The starting design is a nanobody that lays all three of its CDR loops against a largely hydrophobic surface of helices and adjoining loops on the anti-sigma F factor antagonist.

Target sequence: MILKTERQGANLIVFIDGELDLETAPLFKETIEKKLNQYESVRHLILDLEKVSFIDSSGLGAILGRYKRLSGQGGKISAIKVSQPVKRIFELSGLLKVVKIYENRQQALDNK

Starting nanobody: EVQLVESGGRLVRTGGSLRLSCAASGFTSRIIVMGWFRQAPGKEREVVAAIIPGVDYTWHADSVKGRFTISRDNAKNTVYLQMNSLKPEDTAVYYCAALAWGPDGRDIIVYWGQGTQVTVSS

A model of the two together, with the target as the first chain:
């Protein structure tokens, strides 16, 4: 799994390349936690899932942990470029109530 | 293959309680999410509650929040739905579901139980 981050004001964009699972969830958590600690003004975490084709329960847990932190600070989480299999996971798990899906980052940046 | 067997649905009075059970068997290691859905007559099936195995996270629909609680017995691969303060609008067939990756890790497969009828009388 390769992670890249980009900050744009109160938005933190995370590009995930690979699988988000039991083995990779710690790096995902550590990377985002470090950025949120460094940039206390971030209120919107945007996950770019274009290159994610696999996510398991550990990966979902890692996303939910980031949501719990951000929502406690008045923030939110969004996902963009979500594949149909991953979108179905979000739909059936109830995560769409927590994570809003947009087509691209401009849409996510433009919405509250 | 994953197999789901529900139990516990019955007729109860408004304000009553029920506990639904769902036992999962077969190839359960690929399960990502388990949950309860319901379908009232003439309505589409809707998610009621979800639980992520191995993670301390549960989710409940707003219509049941505070009244229903999903839980899981990890040792038995069994998911429960404790239903309190039941209302006539909770009347539906309740389905257990398990969301899992297919053998290739390419497809999502949803396994459904047979459904169990819950009827809440006035």
């Amino acid at each position: 799994m390769i992670l890249k981050t980009e900050r744009q004001g109160a938005n933190l964009i995370v590009f995930i390349d690979g699988e988000l699972d039991l083995e990779t969830a710690p790096l995902f958590k550590e990377t985002i936690e470090k950025k949120l600690n460094q940039y206390e003004s971030v209120r919107h975490l945007i996950l770019d899932l274009e290159k994610v084709s696999f996510i398991d329960s550990s990966g979902l847990g890692a996303i939910l942990g980031r949501y719990k932190r951000l929502s406690g600070q008045g923030g939110k989480i969004s996902a963009i470029k979500v594949s149909q299999p991953v979108k179905r996971i979000f739909e059936l798990s109830g995560l769409l109530k927590v994570v809003k899906i947009y087509e691209n980052r401009q849409q996510a940046l433009d919405n509250k | 293959e994953v197999q789901l067997v529900e139990s516990g649905g019955r007729l109860v009075r408004t304000g009553g309680s029920l506990r639904l059970s769902c036992a999962a068997s077969g190839f359960t290691s690929r399960i990502i999410v388990m949950g309860w859905f319901r379908q009232a007559p003439g309505k589409e099936r809707e998610v009621v509650a979800a639980i992520i195995p191995g993670v301390d996270y549960t989710w409940h629909a707003d219509s049941v929040k505070g009244r229903f609680t999903i839980s899981r017995d990890n040792a038995k691969n069994t998911v429960y739905l404790q239903m309190n303060s039941l209302k006539p609008e909770d009347t539906a067939v309740y389905y257990c579901a398990a969301l899992a990756w297919g053998p290739d890790g390419r497809d999502i497969i949803v396994y459904w139980g047979q459904g169990t009828q819950v009827t809440v009388s006035s």

Residues are numbered sequentially along each chain, not by an antibody scheme. All structures and binding effects here come from computation rather than experiment.

In CDR1, Ile32 rests against the target's Asp56, Leu60 and Ile89, and Val33 meets its Ser93. CDR2 spreads from Ala50 to Trp59 across target Ser57, Leu60, Gly61, Leu64, Ser93, Gly94 and Lys97. In CDR3, Leu99, Trp101 and Ile108 gather around target Ile89, and Trp101 also hydrogen-bonds to the backbone of target Ile55. Each step mutates the parent sequence, meaning the best design so far.

The first step is I32K/L99Y, and predicted binding is far weaker. In the parent sequence both positions touch target Ile89, with Ile32 also reaching target Leu60 and Leu99 reaching target Leu92. The variant cannot be placed reliably, so it has no new contacts to inspect. Despite the nearby target Asp56, lysine may be costly to bury here, and tyrosine may be too bulky. Neither mutation is kept.

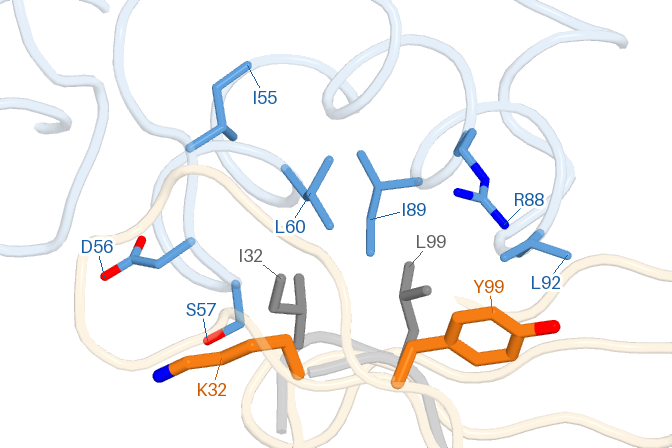
I32K/L99Y near target Asp56, Leu60, Ile89 and Leu92, with old side chains gray, new ones orange and target residues blue. Only one of the repeated predictions is pictured each time, with dashes for its possible hydrogen bonds; the discussion ignores those that don't recur across predictions.

Next comes I32V/A50V, which is expected to enhance affinity. Val32, one carbon smaller than isoleucine, retains target Asp56, Leu60 and Ile89. Val50 sits on target Ser93 as alanine does, while binder Trp59 loses touch with target Gly94. These contacts do not explain the gain or show which mutation supplies it. Both enter the parent sequence.

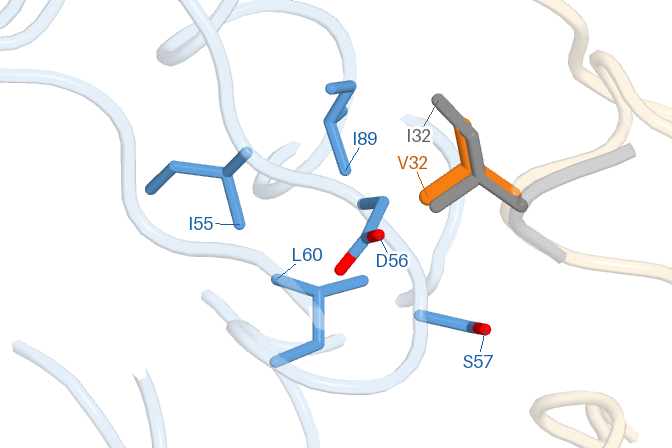
I32V beside target Asp56, Leu60 and Ile89.

With P53Y/Y57D, predicted binding becomes much weaker. Before the change, the Pro53 backbone hydrogen-bonds to target Ser57, and binder Tyr57 lies against target Leu64 and Leu95. Afterward, no dependable binding arrangement emerges. Losing proline may loosen CDR2, and aspartate would put a charge where a ring covers two leucines. The parent sequence stands.

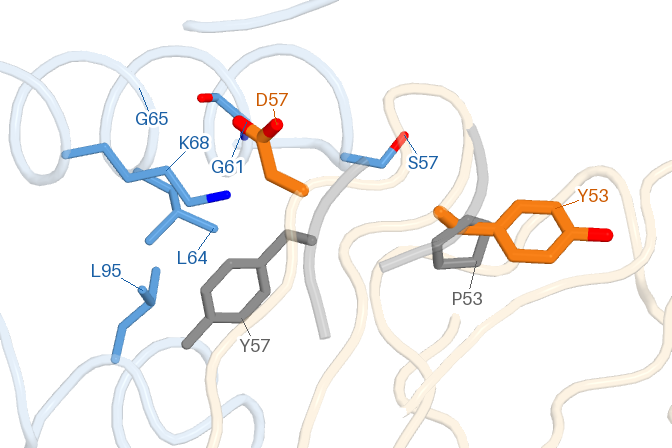
P53Y/Y57D with target Ser57, Gly61, Leu64 and Leu95.

V50L/I52S, also in CDR2, is expected to reduce affinity sharply. The parent's Val50 meets target Ser93 and its Ile52 covers target Ser57 and Leu60, but the variant's position on the target is uncertain. Serine probably leaves that leucine poorly covered, and a longer side chain at 50 could crowd the interface. The pair is dropped.

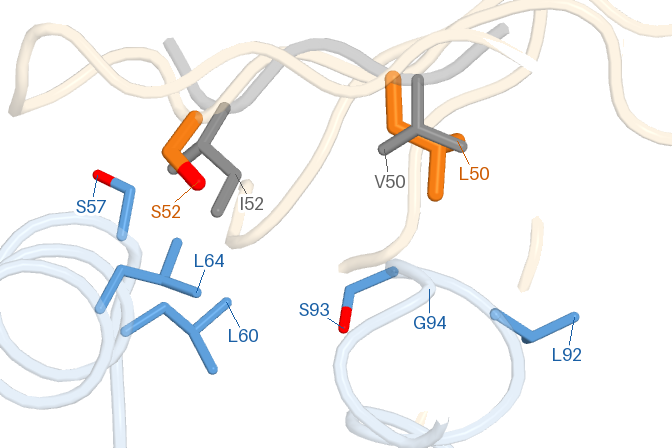
V50L/I52S facing target Ser57, Leu60 and Ser93.

In CDR3, G105R/I108P gives stronger predicted binding. Gly105 only grazes target Ser53, whereas Arg105 lies on target Phe54 and forms a salt bridge with target Glu19. Pro108 keeps the isoleucine's contacts with target Pro85, Arg88 and Ile89. Elsewhere, binder Arg30 gains a salt bridge to target Asp56 and Leu99 picks up target Ile89 again, while Val32 loses target Leu60 and Tyr57 loses target Leu95. Added coverage at 105 or a loop stiffened by proline could account for the improvement, and both mutations carry forward.

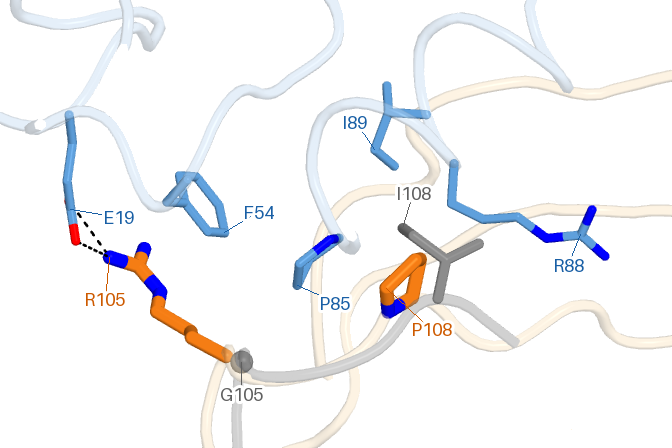
G105R/I108P with target Glu19, Phe54, Pro85, Arg88 and Ile89.

The following step, V32L/R105Y, makes predicted binding far weaker. Leu32 touches target Asp56 and Ile89 just as valine does. Tyr105 stays on target Phe54 but gives up the salt bridge, and binder Val110 gains contact with target Leu92. Such modest changes do not readily explain so large a loss. One possibility is that leucine, which branches farther from the backbone than valine or isoleucine, fits poorly at 32. The parent sequence is unchanged.

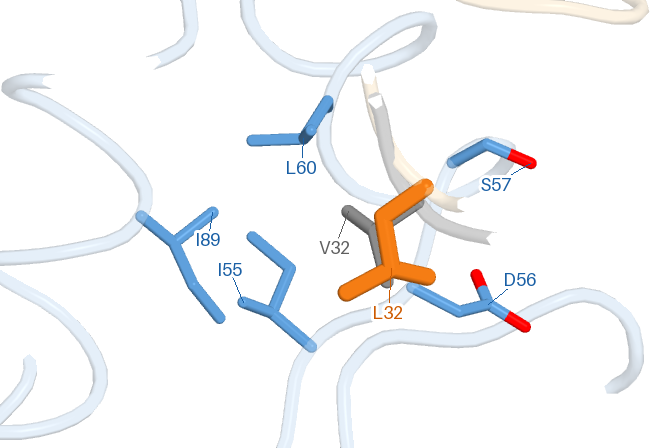
V32L beside target Asp56, Leu60 and Ile89.

For W101L/R105W, the expectation is greatly reduced affinity. Trp101 normally spans target Phe54, Pro85 and Ile89 and hydrogen-bonds to the target's Ile55 backbone, while Arg105 engages target Glu19 and Phe54. The variant yields no trustworthy complex. Leucine has neither the broad ring of tryptophan nor its hydrogen-bond donor, a plausible cause, although the bulk at 105 may contribute. Both mutations are set aside.

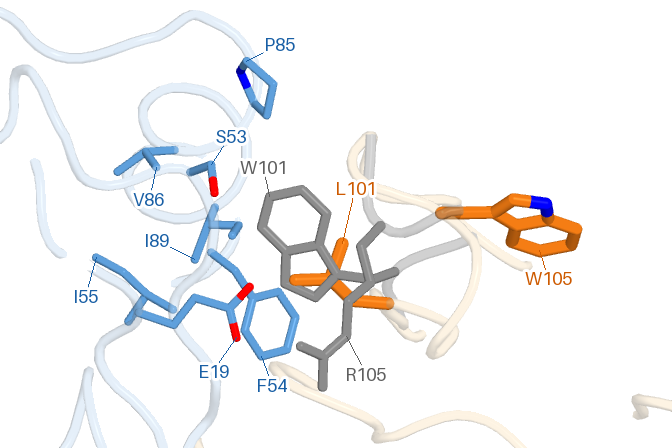
W101L/R105W near target Glu19, Phe54, Ile55, Pro85 and Ile89.

W59Y/W101V follows, and predicted binding is again much weaker. Trp59 rests on target Lys97 in the parent sequence, and Trp101 holds its site beside target Phe54, but neither replacement can be located with confidence. Two variants with a smaller aliphatic residue at 101 now fare badly, which suggests that this tryptophan is an anchor, though neither changes it alone. The pair is discarded.

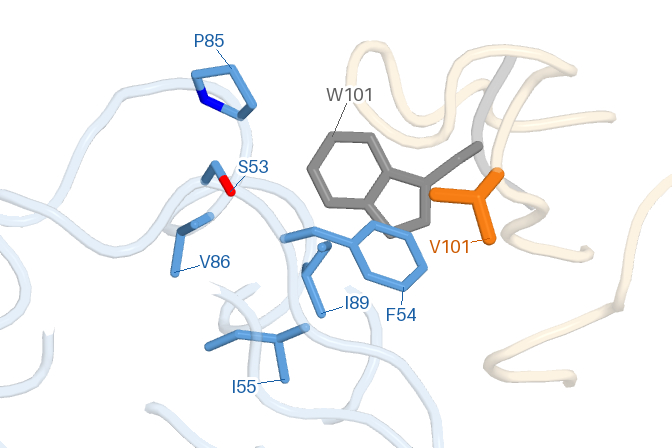
W101V among target Phe54, Ile55, Pro85 and Ile89.

Combining mutations as R105Y/P108G is expected to reduce affinity by a wide margin. The parent has Arg105 on target Glu19 and Phe54, and Pro108 on target Pro85, Arg88 and Ile89. The variant settles into no convincing orientation. Glycine removes the proline ring and frees the backbone, so CDR3 may lose both contact surface and shape. The share due to tyrosine is unknown, and the parent sequence stays.

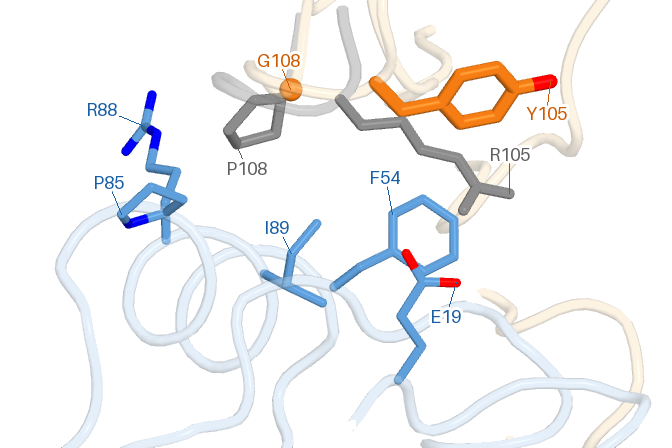
R105Y/P108G laid onto the earlier design's pose, with target Glu19, Phe54, Pro85, Arg88 and Ile89.

With Y57F/V110M, predicted binding is far stronger. Tyr57 at this point touches target Leu64 and hydrogen-bonds to the backbone of target Gly94. Phe57 gives up that bond and lies against both residues. Val110 hardly reaches target Leu92, while the longer, flexible Met110 settles onto it. Both changes plausibly suit a nonpolar surface, where a buried hydroxyl may not repay the cost of shedding water. Their contributions cannot be separated, and both join the parent sequence.

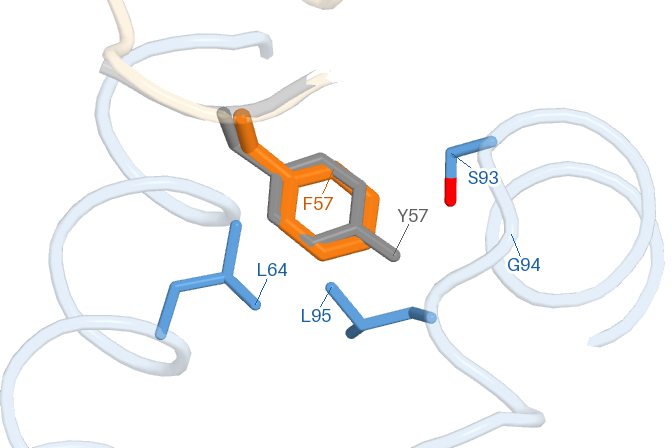
Y57F beside target Leu64, Gly94 and Leu95.

The next step, V50A/R105Y, is expected to enhance affinity. Ala50 gives up valine's contact with target Ser93 and only brushes target Leu92, while Tyr105 keeps target Phe54 without the salt bridge to target Glu19. Binder Val33 and the framework residue Phe37 now reach target Leu92, and Val32 regains target Leu60. Meanwhile, binder Arg30 loses its salt bridge to target Asp56 and its hydrogen bonds to target Ser57 and Ser58.

The smaller alanine may let this version of the nanobody seat more closely, trading polar contacts for hydrophobic ones. Both mutations are adopted. Since Tyr105 is acceptable here, V32L and P108G look the likelier causes of the earlier losses, although the background differs.

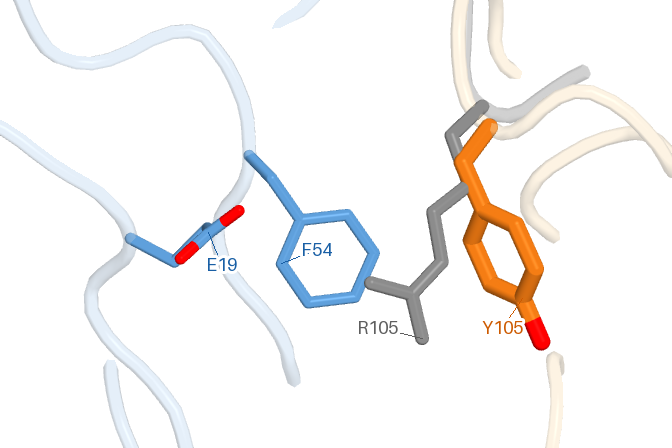
R105Y next to target Glu19 and Phe54.

P103R/Y105R leaves predicted binding about the same. Neither proline nor arginine at 103 makes lasting contact with the target. Arg105 restores the salt bridge to target Glu19 and, like tyrosine, covers target Phe54. An exposed charge pair may add little because water already solvates both partners. The parent sequence is retained.

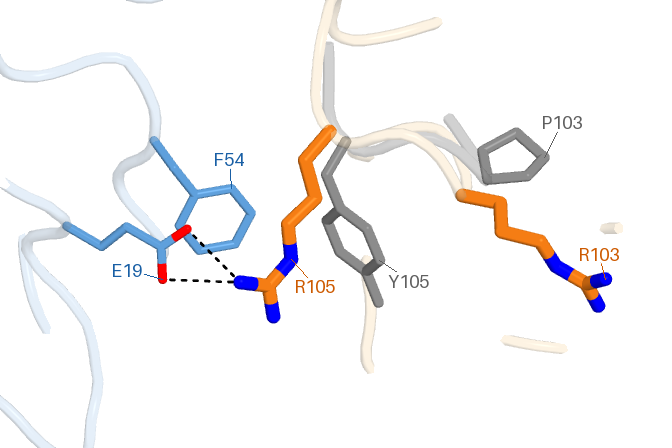
P103R/Y105R with target Glu19 and Phe54.

For T58S/Y105R, no real change in affinity is expected. Binder position 58 has no consistent target partner as either threonine or serine. Arg105 again adds target Glu19 to the contact with target Phe54, which supports the idea that arginine and tyrosine serve about equally here. Neither mutation is taken up.

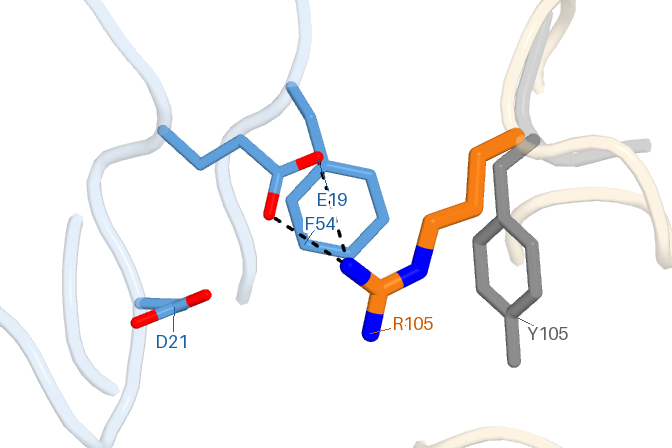
Y105R near target Glu19, Asp21 and Phe54.

V32L/L99N makes predicted binding much weaker. In the parent, Val32 meets target Asp56, Leu60 and Ile89, and Leu99 meets target Arg88, Ile89 and Leu92. The variant's placement is too uncertain to describe. Asparagine would bring a polar amide into the hydrophobic center, and leucine at 32 appears in a large loss for the second time, so either could be responsible. The parent sequence keeps Val32 and Leu99.

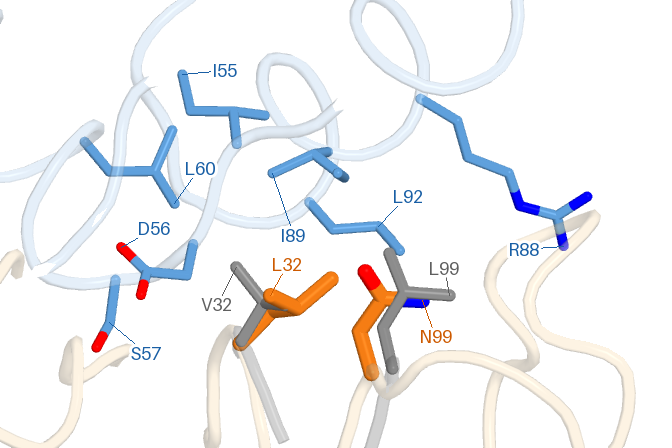
V32L/L99N facing target Asp56, Leu60, Arg88, Ile89 and Leu92.

After Y105R/D107T, predicted binding is essentially level. Arg105 holds the tyrosine's contact with target Phe54 and pairs with both Glu19 and Asp21 of the target. Asp107 skims target Pro85, and Thr107 has no persistent contact. Even the additional charge pairing brings no evident benefit, and the variant is not carried forward.

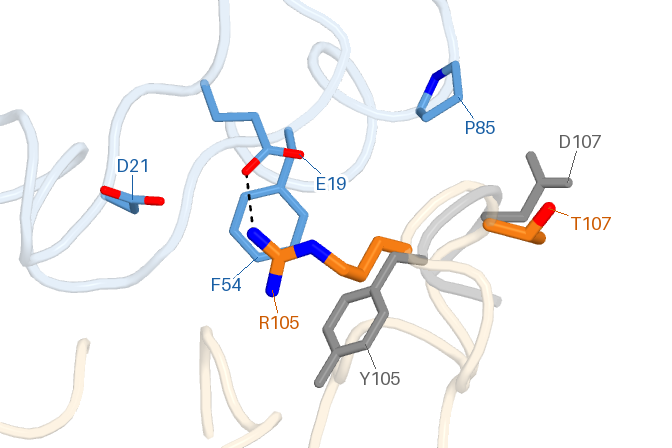
Y105R/D107T with target Glu19, Asp21, Phe54 and Pro85.

Y105R/P108T is expected to leave affinity roughly where it is. Arg105 once more keeps target Phe54 and adds target Glu19. Thr108 touches target Pro85 and Ile89 as proline does, and it hydrogen-bonds to target Arg88, which proline engages through its backbone. Binder Ala50 gains target Leu92, and Trp101 gains target Val86. Position 108 thus seems to need a side chain that fills the site more than it needs proline's rigidity. The parent sequence remains as it is.

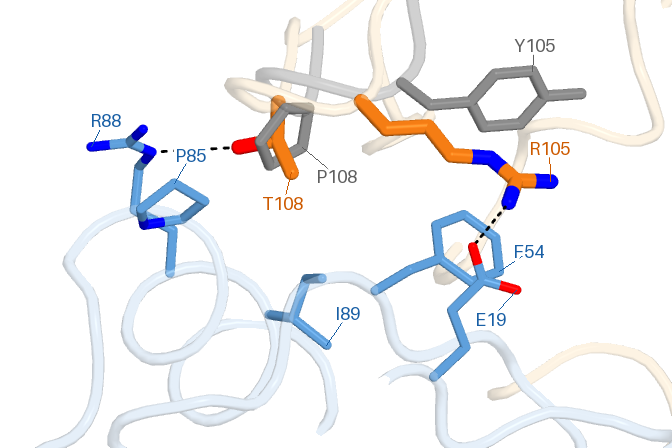
Y105R/P108T beside target Glu19, Phe54, Pro85, Arg88 and Ile89.

The best design overall is the one produced by V50A/R105Y. Relative to the start it carries I32V/Y57F/G105Y/I108P/V110M, with position 50 back at alanine. Its interface is modelled with confidence, and its predicted binding is far stronger than that of the starting design.

Final nanobody: EVQLVESGGRLVRTGGSLRLSCAASGFTSRIVVMGWFRQAPGKEREVVAAIIPGVDFTWHADSVKGRFTISRDNAKNTVYLQMNSLKPEDTAVYYCAALAWGPDYRDPIMYWGQGTQVTVSS

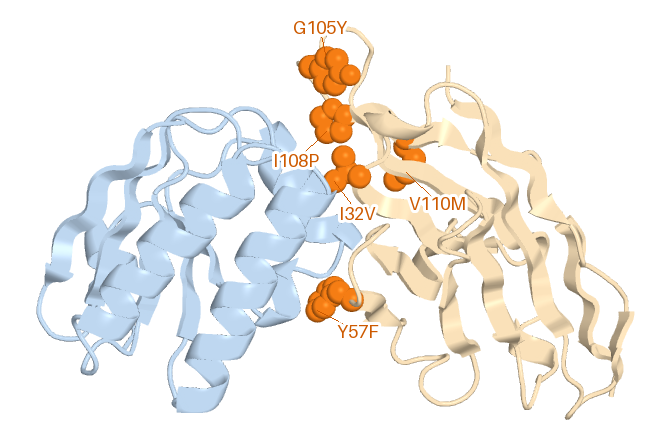
The whole final complex, with the target pale blue, the binder pale orange and side chains that differ from the start as orange spheres.

The predictions favor a binder that closely covers the target's Phe54, Leu60, Leu64, Pro85, Ile89 and Leu92 with mostly nonpolar side chains. At the center, they favor binder Trp101 with its hydrogen bond to the target backbone, leucine at 99, and a beta-branched valine or isoleucine at 32. In CDR2, the preferred design keeps Ile52, Pro53 and Trp59, with a small residue at 50. The largest predicted gain comes from Phe57 and Met110 together, which cover target Leu64 and Leu92 respectively.

The edge of the interface allows more choice. Binder position 105 can cover target Phe54 with tyrosine or arginine, 108 accepts proline or threonine, and the mutations tried at 58, 103 and 107 appear to matter little. Added salt bridges from 105 offer no clear predicted advantage over tyrosine. Because the mutations come in pairs, the cautions are inferences, but the predictions argue against shrinking Trp101, placing leucine at 32 or 50, putting glycine at 108, or introducing charged or small polar side chains at 32, 52, 57 and 99.